The target is a sigma factor-like helix-turn-helix DNA-binding protein from Mycolicibacter.

Target sequence: MTTDDQARLRFDSASSALHRDLTPNRTTVAAALAQLSAEHRTLLHRAYYYGWSTEQIAVDLEIAEGSVKTQLHYALRTLQQTLRDMGPVP

Starting minibinder sequence: PSMSRSEWDALRRQISEIFRPGAYEDLREYRRAAADPSTSPRTRRRAREGAERVERFLERMARQA

Structure prediction before any mutation:
């Protein structure tokens, strides 16, 4: 339980995926993603990498499904706003 | 004010593209763990589940392309 779960959590970190050196468009989205809270990054990772439903995410994080839906919405809106504010990569 | 459905879909695709390059490395690591005889059968089963999850992600990305 503990060691395997710790490795899985570290392995599943969105920040690992963000360190890859790739094209400017990917770099911009990765930089914006890195500016989100860890909680928002985890939600996006579970939703779009794992492909989990909001119900599955709610069970995994032990929060209400409605809270998952609300927080995913805010995470996506925040990411969009950050991308717009960044413009082209500096 | 609010994003259209198409704008939400485009943003979701951009987020998924961030994960795509790492997915190949993740798959390799999950497959290695699934084949590791030094771990418990439960750990190997969880690794196989992880590999399947990454395979499904890559299939979704292929359909979007």
């Amino acid at each position: 339980m503990t060691t395997d779960d710790q490795a899985r959590l570290r392995f599943d970190s969105a920040s690992s995926a963000l360190h890859r050196d790739l094209t400017p468009n990917r770099t911009t989205v990765a930089a914006a993603l890195a500016q989100l809270s860890a909680e928002h990054r985890t939600l996006l990772h579970r939703a779009y990498y794992y492909g989990w439903s909001t119900e599955q995410i709610a069970v995994d994080l032990e929060i209400a499904e409605g809270s998952v839906k609300t927080q995913l919405h805010y995470a996506l809106r925040t990411l969009q706003q950050t991308l717009r504010d960044m413009g082209p990569v500096p | 004010p609010s994003m259209s459905r198409s704008e939400w879909d485009a943003l979701r695709r951009q987020i998924s593209e961030i994960f795509r390059p790492g997915a190949y490395e993740d798959l390799r690591e999950y497959r290695r763990a699934a084949a590791d005889p030094s771990t418990s059968p439960r750990t190997r089963r969880r690794a196989r589940e992880g590999a399947e999850r990454v395979e499904r992600f890559l299939e979704r990305m292929a359909r979007q392309a």

All structures and effects described here come from computational prediction and may not reflect real binding.

The first variant changes the binder from I to L at position 18 and F to N at position 57. I18, in helix 1, rests against target L18, V29, A30 and L33, while F57, in helix 2, meets target Y49. With these changes, the binder is expected to bind far less tightly. No reliable pose emerges, and either the reshaped aliphatic side chain or the lost ring could be responsible. The starting design remains the baseline, the best so far.

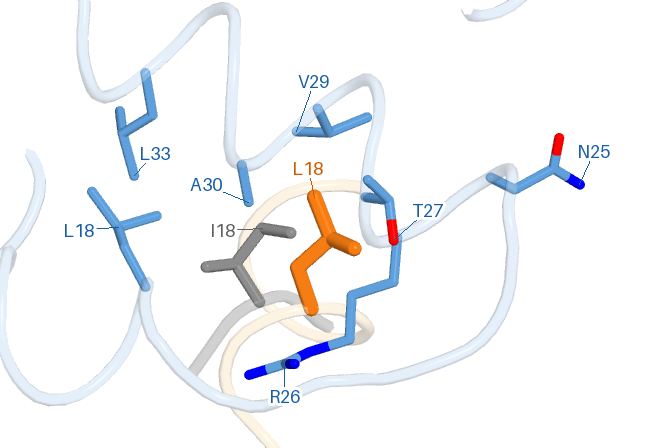
I to L at position 18, overlaid on the baseline pose near target L18, V29, A30 and L33, with the old side chain gray, the new one orange and target residues blue. Only one of the repeated predictions is pictured each time, with dashes for its possible hydrogen bonds; the text goes by what most predictions agree on, which may be fewer bonds.

The next variant has I to D at position 15 and Y to N at position 30, both in helix 1. I15 sits among target L44, Y48 and L79, and Y30 grazes target Y50. Modelling suggests much poorer binding, with no dependable placement. Burying a carboxylate in a hydrophobic patch is probably costly, although the changes are not separated.

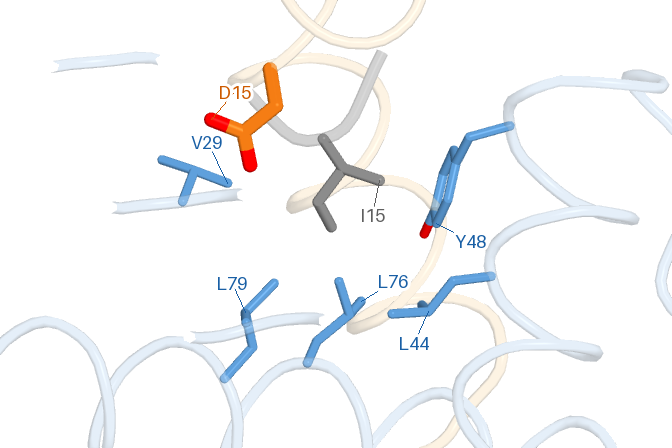
I to D at position 15, overlaid on the baseline pose beside target L44, Y48 and L79.

D to L at position 26 is paired with R to S at position 60. D26 hydrogen-bonds to target Y49, and R60, in helix 2, to the backbone of target Y48 and Y49. The predicted result is a large loss of binding, and the pose is uncertain. The leucine side chain cannot hydrogen-bond, and serine is probably too short to replace arginine.

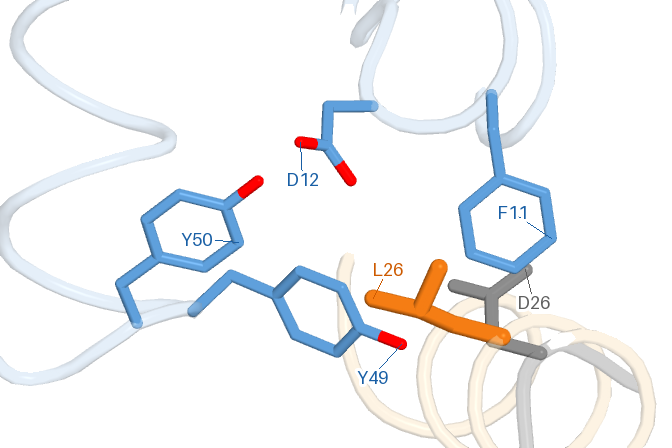
D to L at position 26, overlaid on the baseline pose near target Y49 and Y50.

F to L at position 57 alone replaces the ring lying against target Y49. Computed binding worsens sharply, and the model finds no convincing complex. Hydrophobicity seems insufficient here: the broad aromatic face may be needed to meet the tyrosine or to brace the binder's helices.

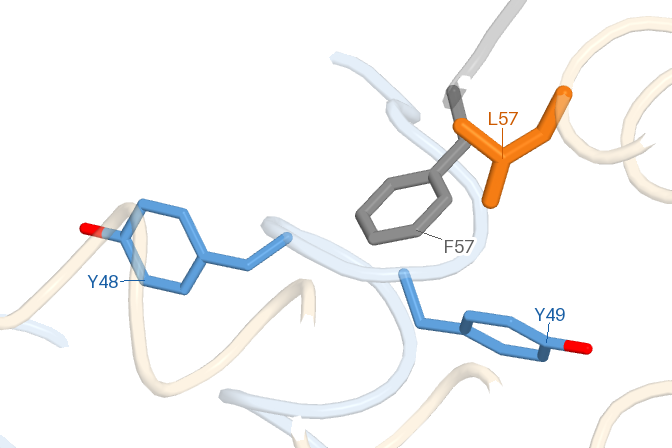
F to L at position 57, with target Y48 and Y49.

Another variant combines F to S at position 19 with F to I at position 57. F19, in helix 1, touches target A17, H45 and Y49, the tyrosine that F57 also contacts. With both swapped in, the design is predicted to be a weaker binder. Its placement is unresolved, plausibly because target Y49 loses two aromatic partners.

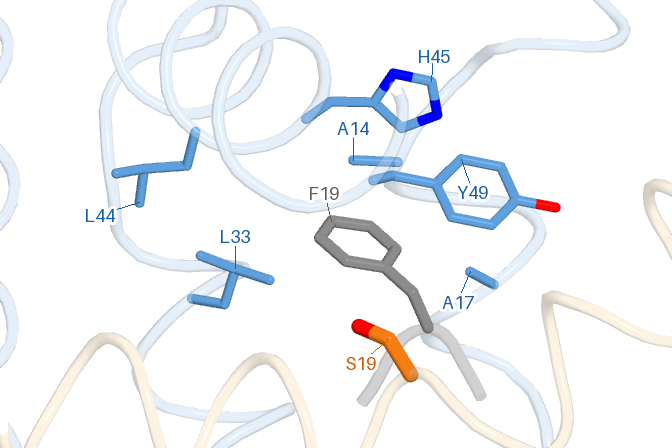
F to S at position 19, overlaid on the baseline pose near target A17, H45 and Y49.

R to H at position 46 alters a helix 2 residue with no persistent target contact. The expected outcome is essentially unchanged binding. Histidine makes no lasting contact either, consistent with a position outside the interface, and the baseline stays.

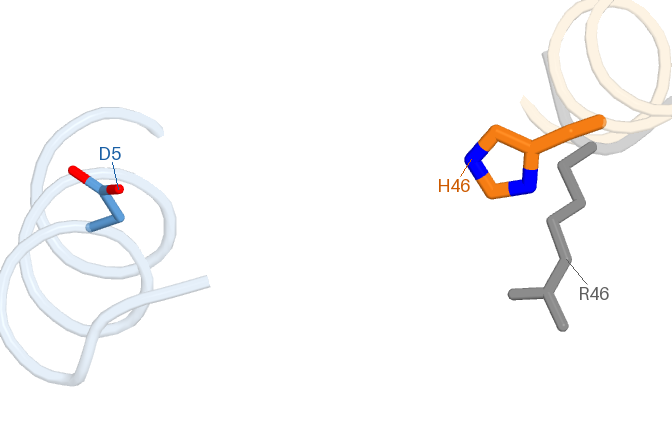
R to H at position 46, with target D5.

D to V at position 26 comes with Y to T at position 30. D26 hydrogen-bonds to target Y49, and Y30 brushes target Y50. The binder is expected to bind much less tightly and has no well-defined pose. The missing hydrogen bond may matter, as may placing two beta-branched residues in a helix.

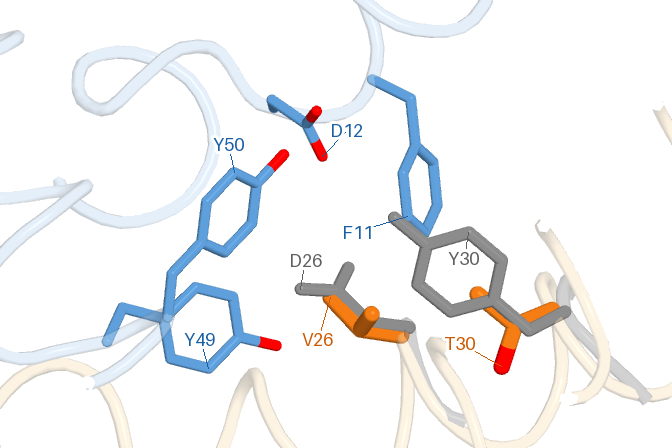
D to V at position 26 and Y to T at position 30, overlaid on the baseline pose near target Y49 and Y50.

M to L at position 3 accompanies S to Q at position 16. M3, in the N-terminal loop, lies against target Q80, while S16, in helix 1, only skims target Y48. Modelling suggests better binding. L3 keeps the Q80 contact, and the longer Q16 settles against Y48. Salt bridges also appear from binder E17 to target R26 and binder E29 to target R10. Fuller coverage of Y48 may help, but neither change is isolated. Both enter the baseline.

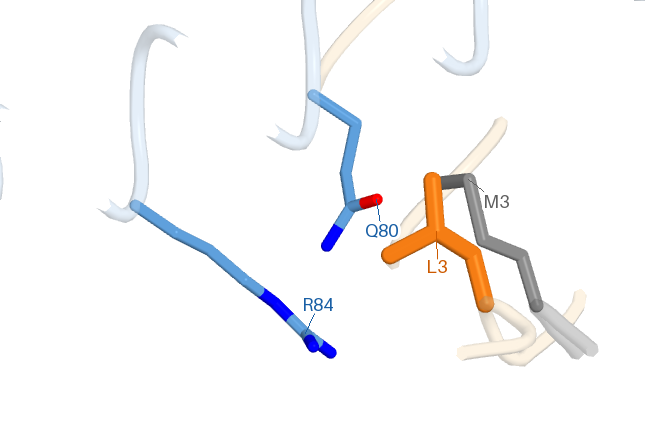
M to L at position 3, with target Q80 and R84.

The following variant carries Q to E at position 14 and A to L at position 23. These helix 1 residues touch target V29 and Y49, respectively. The prediction is a large loss, without a trustworthy pose. A charge beside valine may be unfavorable, or leucine may crowd the tyrosine.

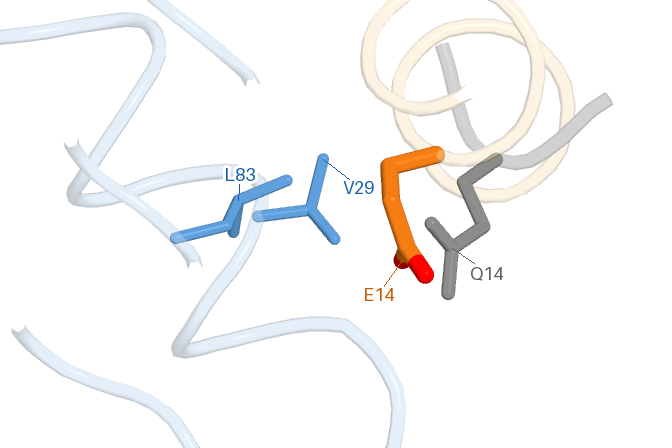
Q to E at position 14, overlaid on the baseline pose near target V29 and L83.

E to K at position 25 is combined with F to V at position 57. E25, in helix 1, has no stable target contact in this baseline, whereas F57 rests on target Y49. Computed binding worsens greatly, and no clear pose is found. Losing the ring could suffice, as with leucine, so the effect of the charge reversal is unknown.

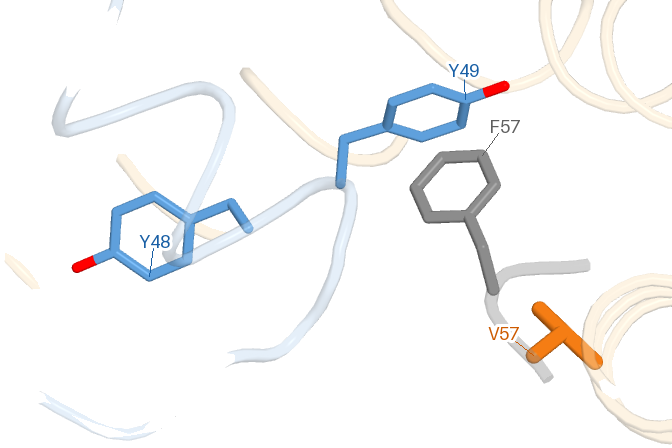
F to V at position 57, overlaid on the baseline pose near target Y48 and Y49.

F to A at position 19 is tested with G to A at position 50. F19 now nestles against target L44, H45 and Y49, while G50, in helix 2, makes no regular target contact. The swaps give a far weaker predicted binder that cannot be placed reliably. Removing the ring probably leaves a cavity, though the methyl added at position 50 could also disturb the fold.

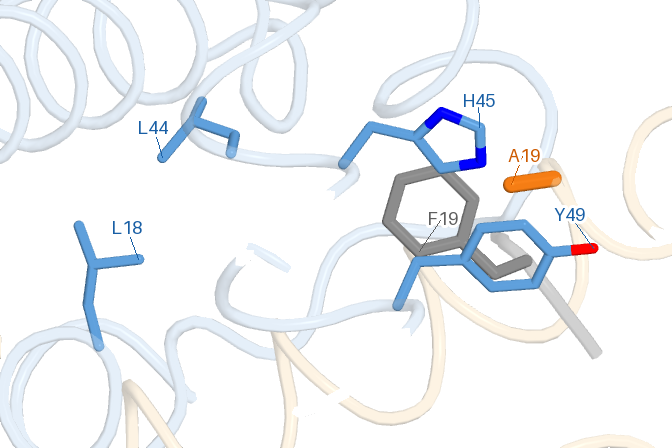
F to A at position 19, with target L44, H45 and Y49.

I to V at position 18 shortens a side chain touching target L18, R26, V29, A30 and L33. The expected outcome is a large improvement in binding. V18 retains only target V29, A30 and L33. Elsewhere, binder L11 gains contact with target L76, and the bridge from binder E29 to target R10 disappears. The smaller branched residue may let helix 1 seat more comfortably. V18 joins the baseline.

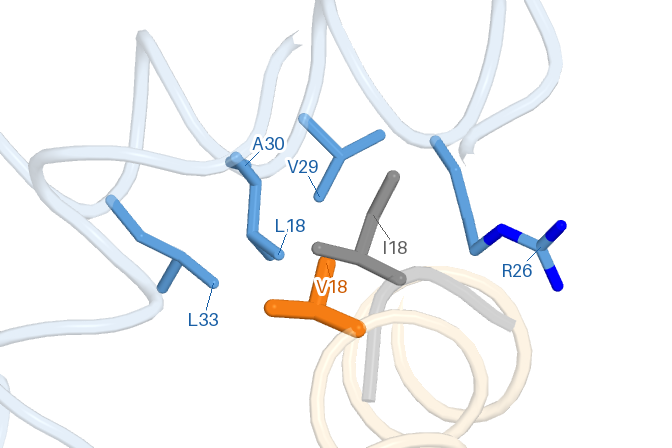
I to V at position 18, with target L18, R26, V29, A30 and L33.

D to E at position 26 lengthens a residue that now touches target A7, forms a salt bridge with target R10 and hydrogen-bonds to target Y49. The binder is expected to bind about as tightly as before. The pose shifts, and E26 keeps only its interactions with Y49, suggesting that this hydrogen bond matters more than the bridge. D26 is retained.

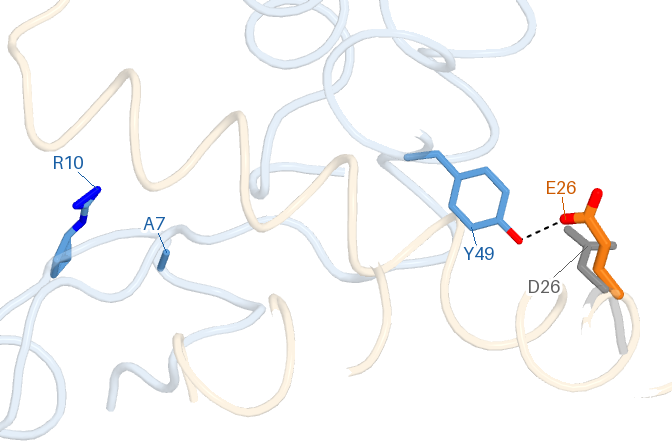
D to E at position 26, with target A7, R10 and Y49.

P to S at position 1 is paired with Q to L at position 14. P1, at the loop's tip, has no sustained target contact, and Q14 leans on target V29. Modelling suggests little change in binding. The S1 backbone hydrogen-bonds to target R77, L14 still meets V29, and binder F57 also reaches target Y48. These added contacts bring no evident benefit, and the baseline stands.

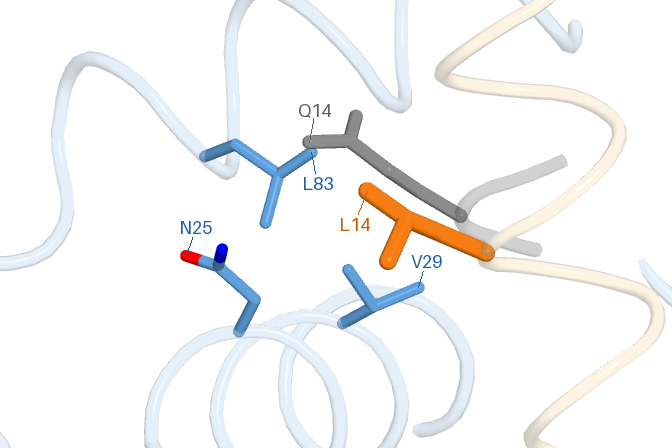
Q to L at position 14, with target N25, V29 and L83.

P to S at position 1 returns with R to K at position 12. P1 makes no stable contact, while R12, in helix 1, lies against target Y48. The predicted result is a gain in binding. S1 again bonds to target R77 through its backbone, which proline is less suited to do, and K12 keeps the Y48 contact. Lysine may fit better, but the contacts do not explain why this pair outperforms the previous one. Both changes enter the baseline.

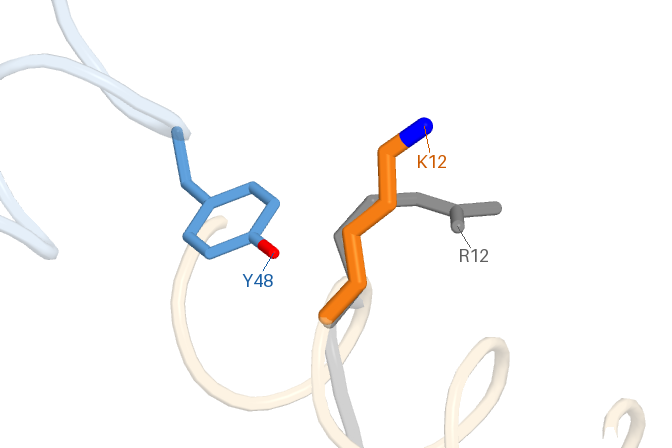
R to K at position 12, with target Y48.

F to V at position 19 comes with R to I at position 42. F19 contacts target F11, L44, H45 and Y49, whereas R42, in helix 2, has no lasting target partner. Computed binding worsens markedly. V19 reaches only F11, and I42 stays off the interface. Binder W8 and Q16 lose their packing against target R77 and Y48, respectively, and new contacts from binder D26, Y30 and R60 do not compensate. Valine is probably too small for this pocket.

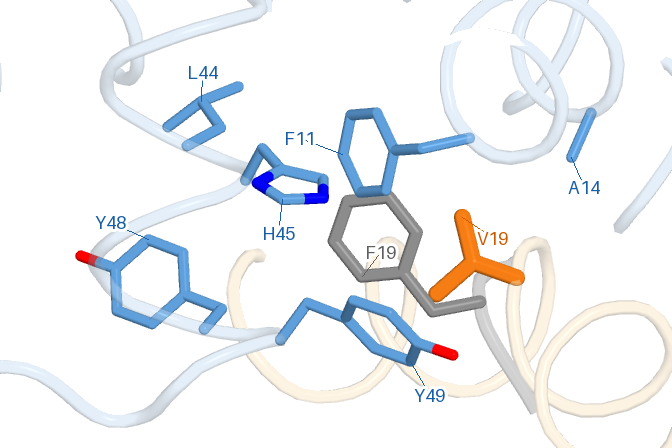
F to V at position 19, with target F11, L44, H45 and Y49.

A to E at position 23 is combined with E to Y at position 25. A23 touches target Y49, and E25 now rests against target R10. With these swaps, the design is predicted to bind far more weakly, with no credible pose. Glutamate may crowd Y49, or tyrosine may suit the arginine less well than an acid does.

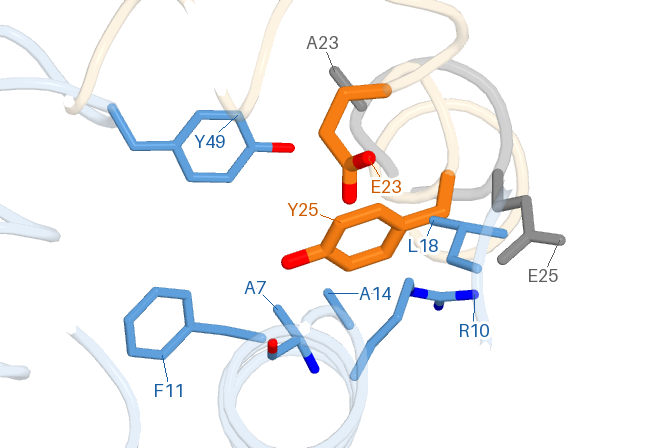
A to E at position 23 and E to Y at position 25, overlaid on the baseline pose near target R10, F11 and Y49.

The best design carries M to L at position 3, S to Q at position 16, I to V at position 18, P to S at position 1 and R to K at position 12. Its interface is confidently modelled, and its predicted binding is far better than that of the starting design.

Final sequence: SSLSRSEWDALKRQIQEVFRPGAYEDLREYRRAAADPSTSPRTRRRAREGAERVERFLERMARQA

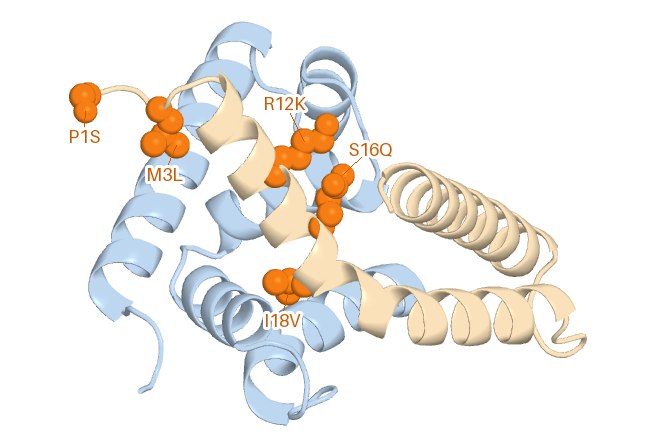
The final complex, with the target pale blue, the binder pale orange and side chains that differ from the start as orange spheres.

The predictions favor a hydrophobic face on binder helix 1, with W8 and L11 against target L76, I15 among target L44, Y48 and L79, and a compact valine at position 18 against target V29, A30 and L33. Target Y49 is a focal point, best served by phenylalanines at binder positions 19 and 57, a small residue at 23, a carboxylate at 26 and arginine at 60 to reach its backbone. Binder K12 and Q16 cover target Y48, while acidic E17 and D26 pair with target R26 and R10.

The predictions disfavor smaller, nonaromatic residues at binder positions 19 and 57, charge at 15, larger side chains at 23 and hydrophobic replacements at 26. Of these cautions, only the one at position 57 rests on an isolated change; the others are inferred from paired changes.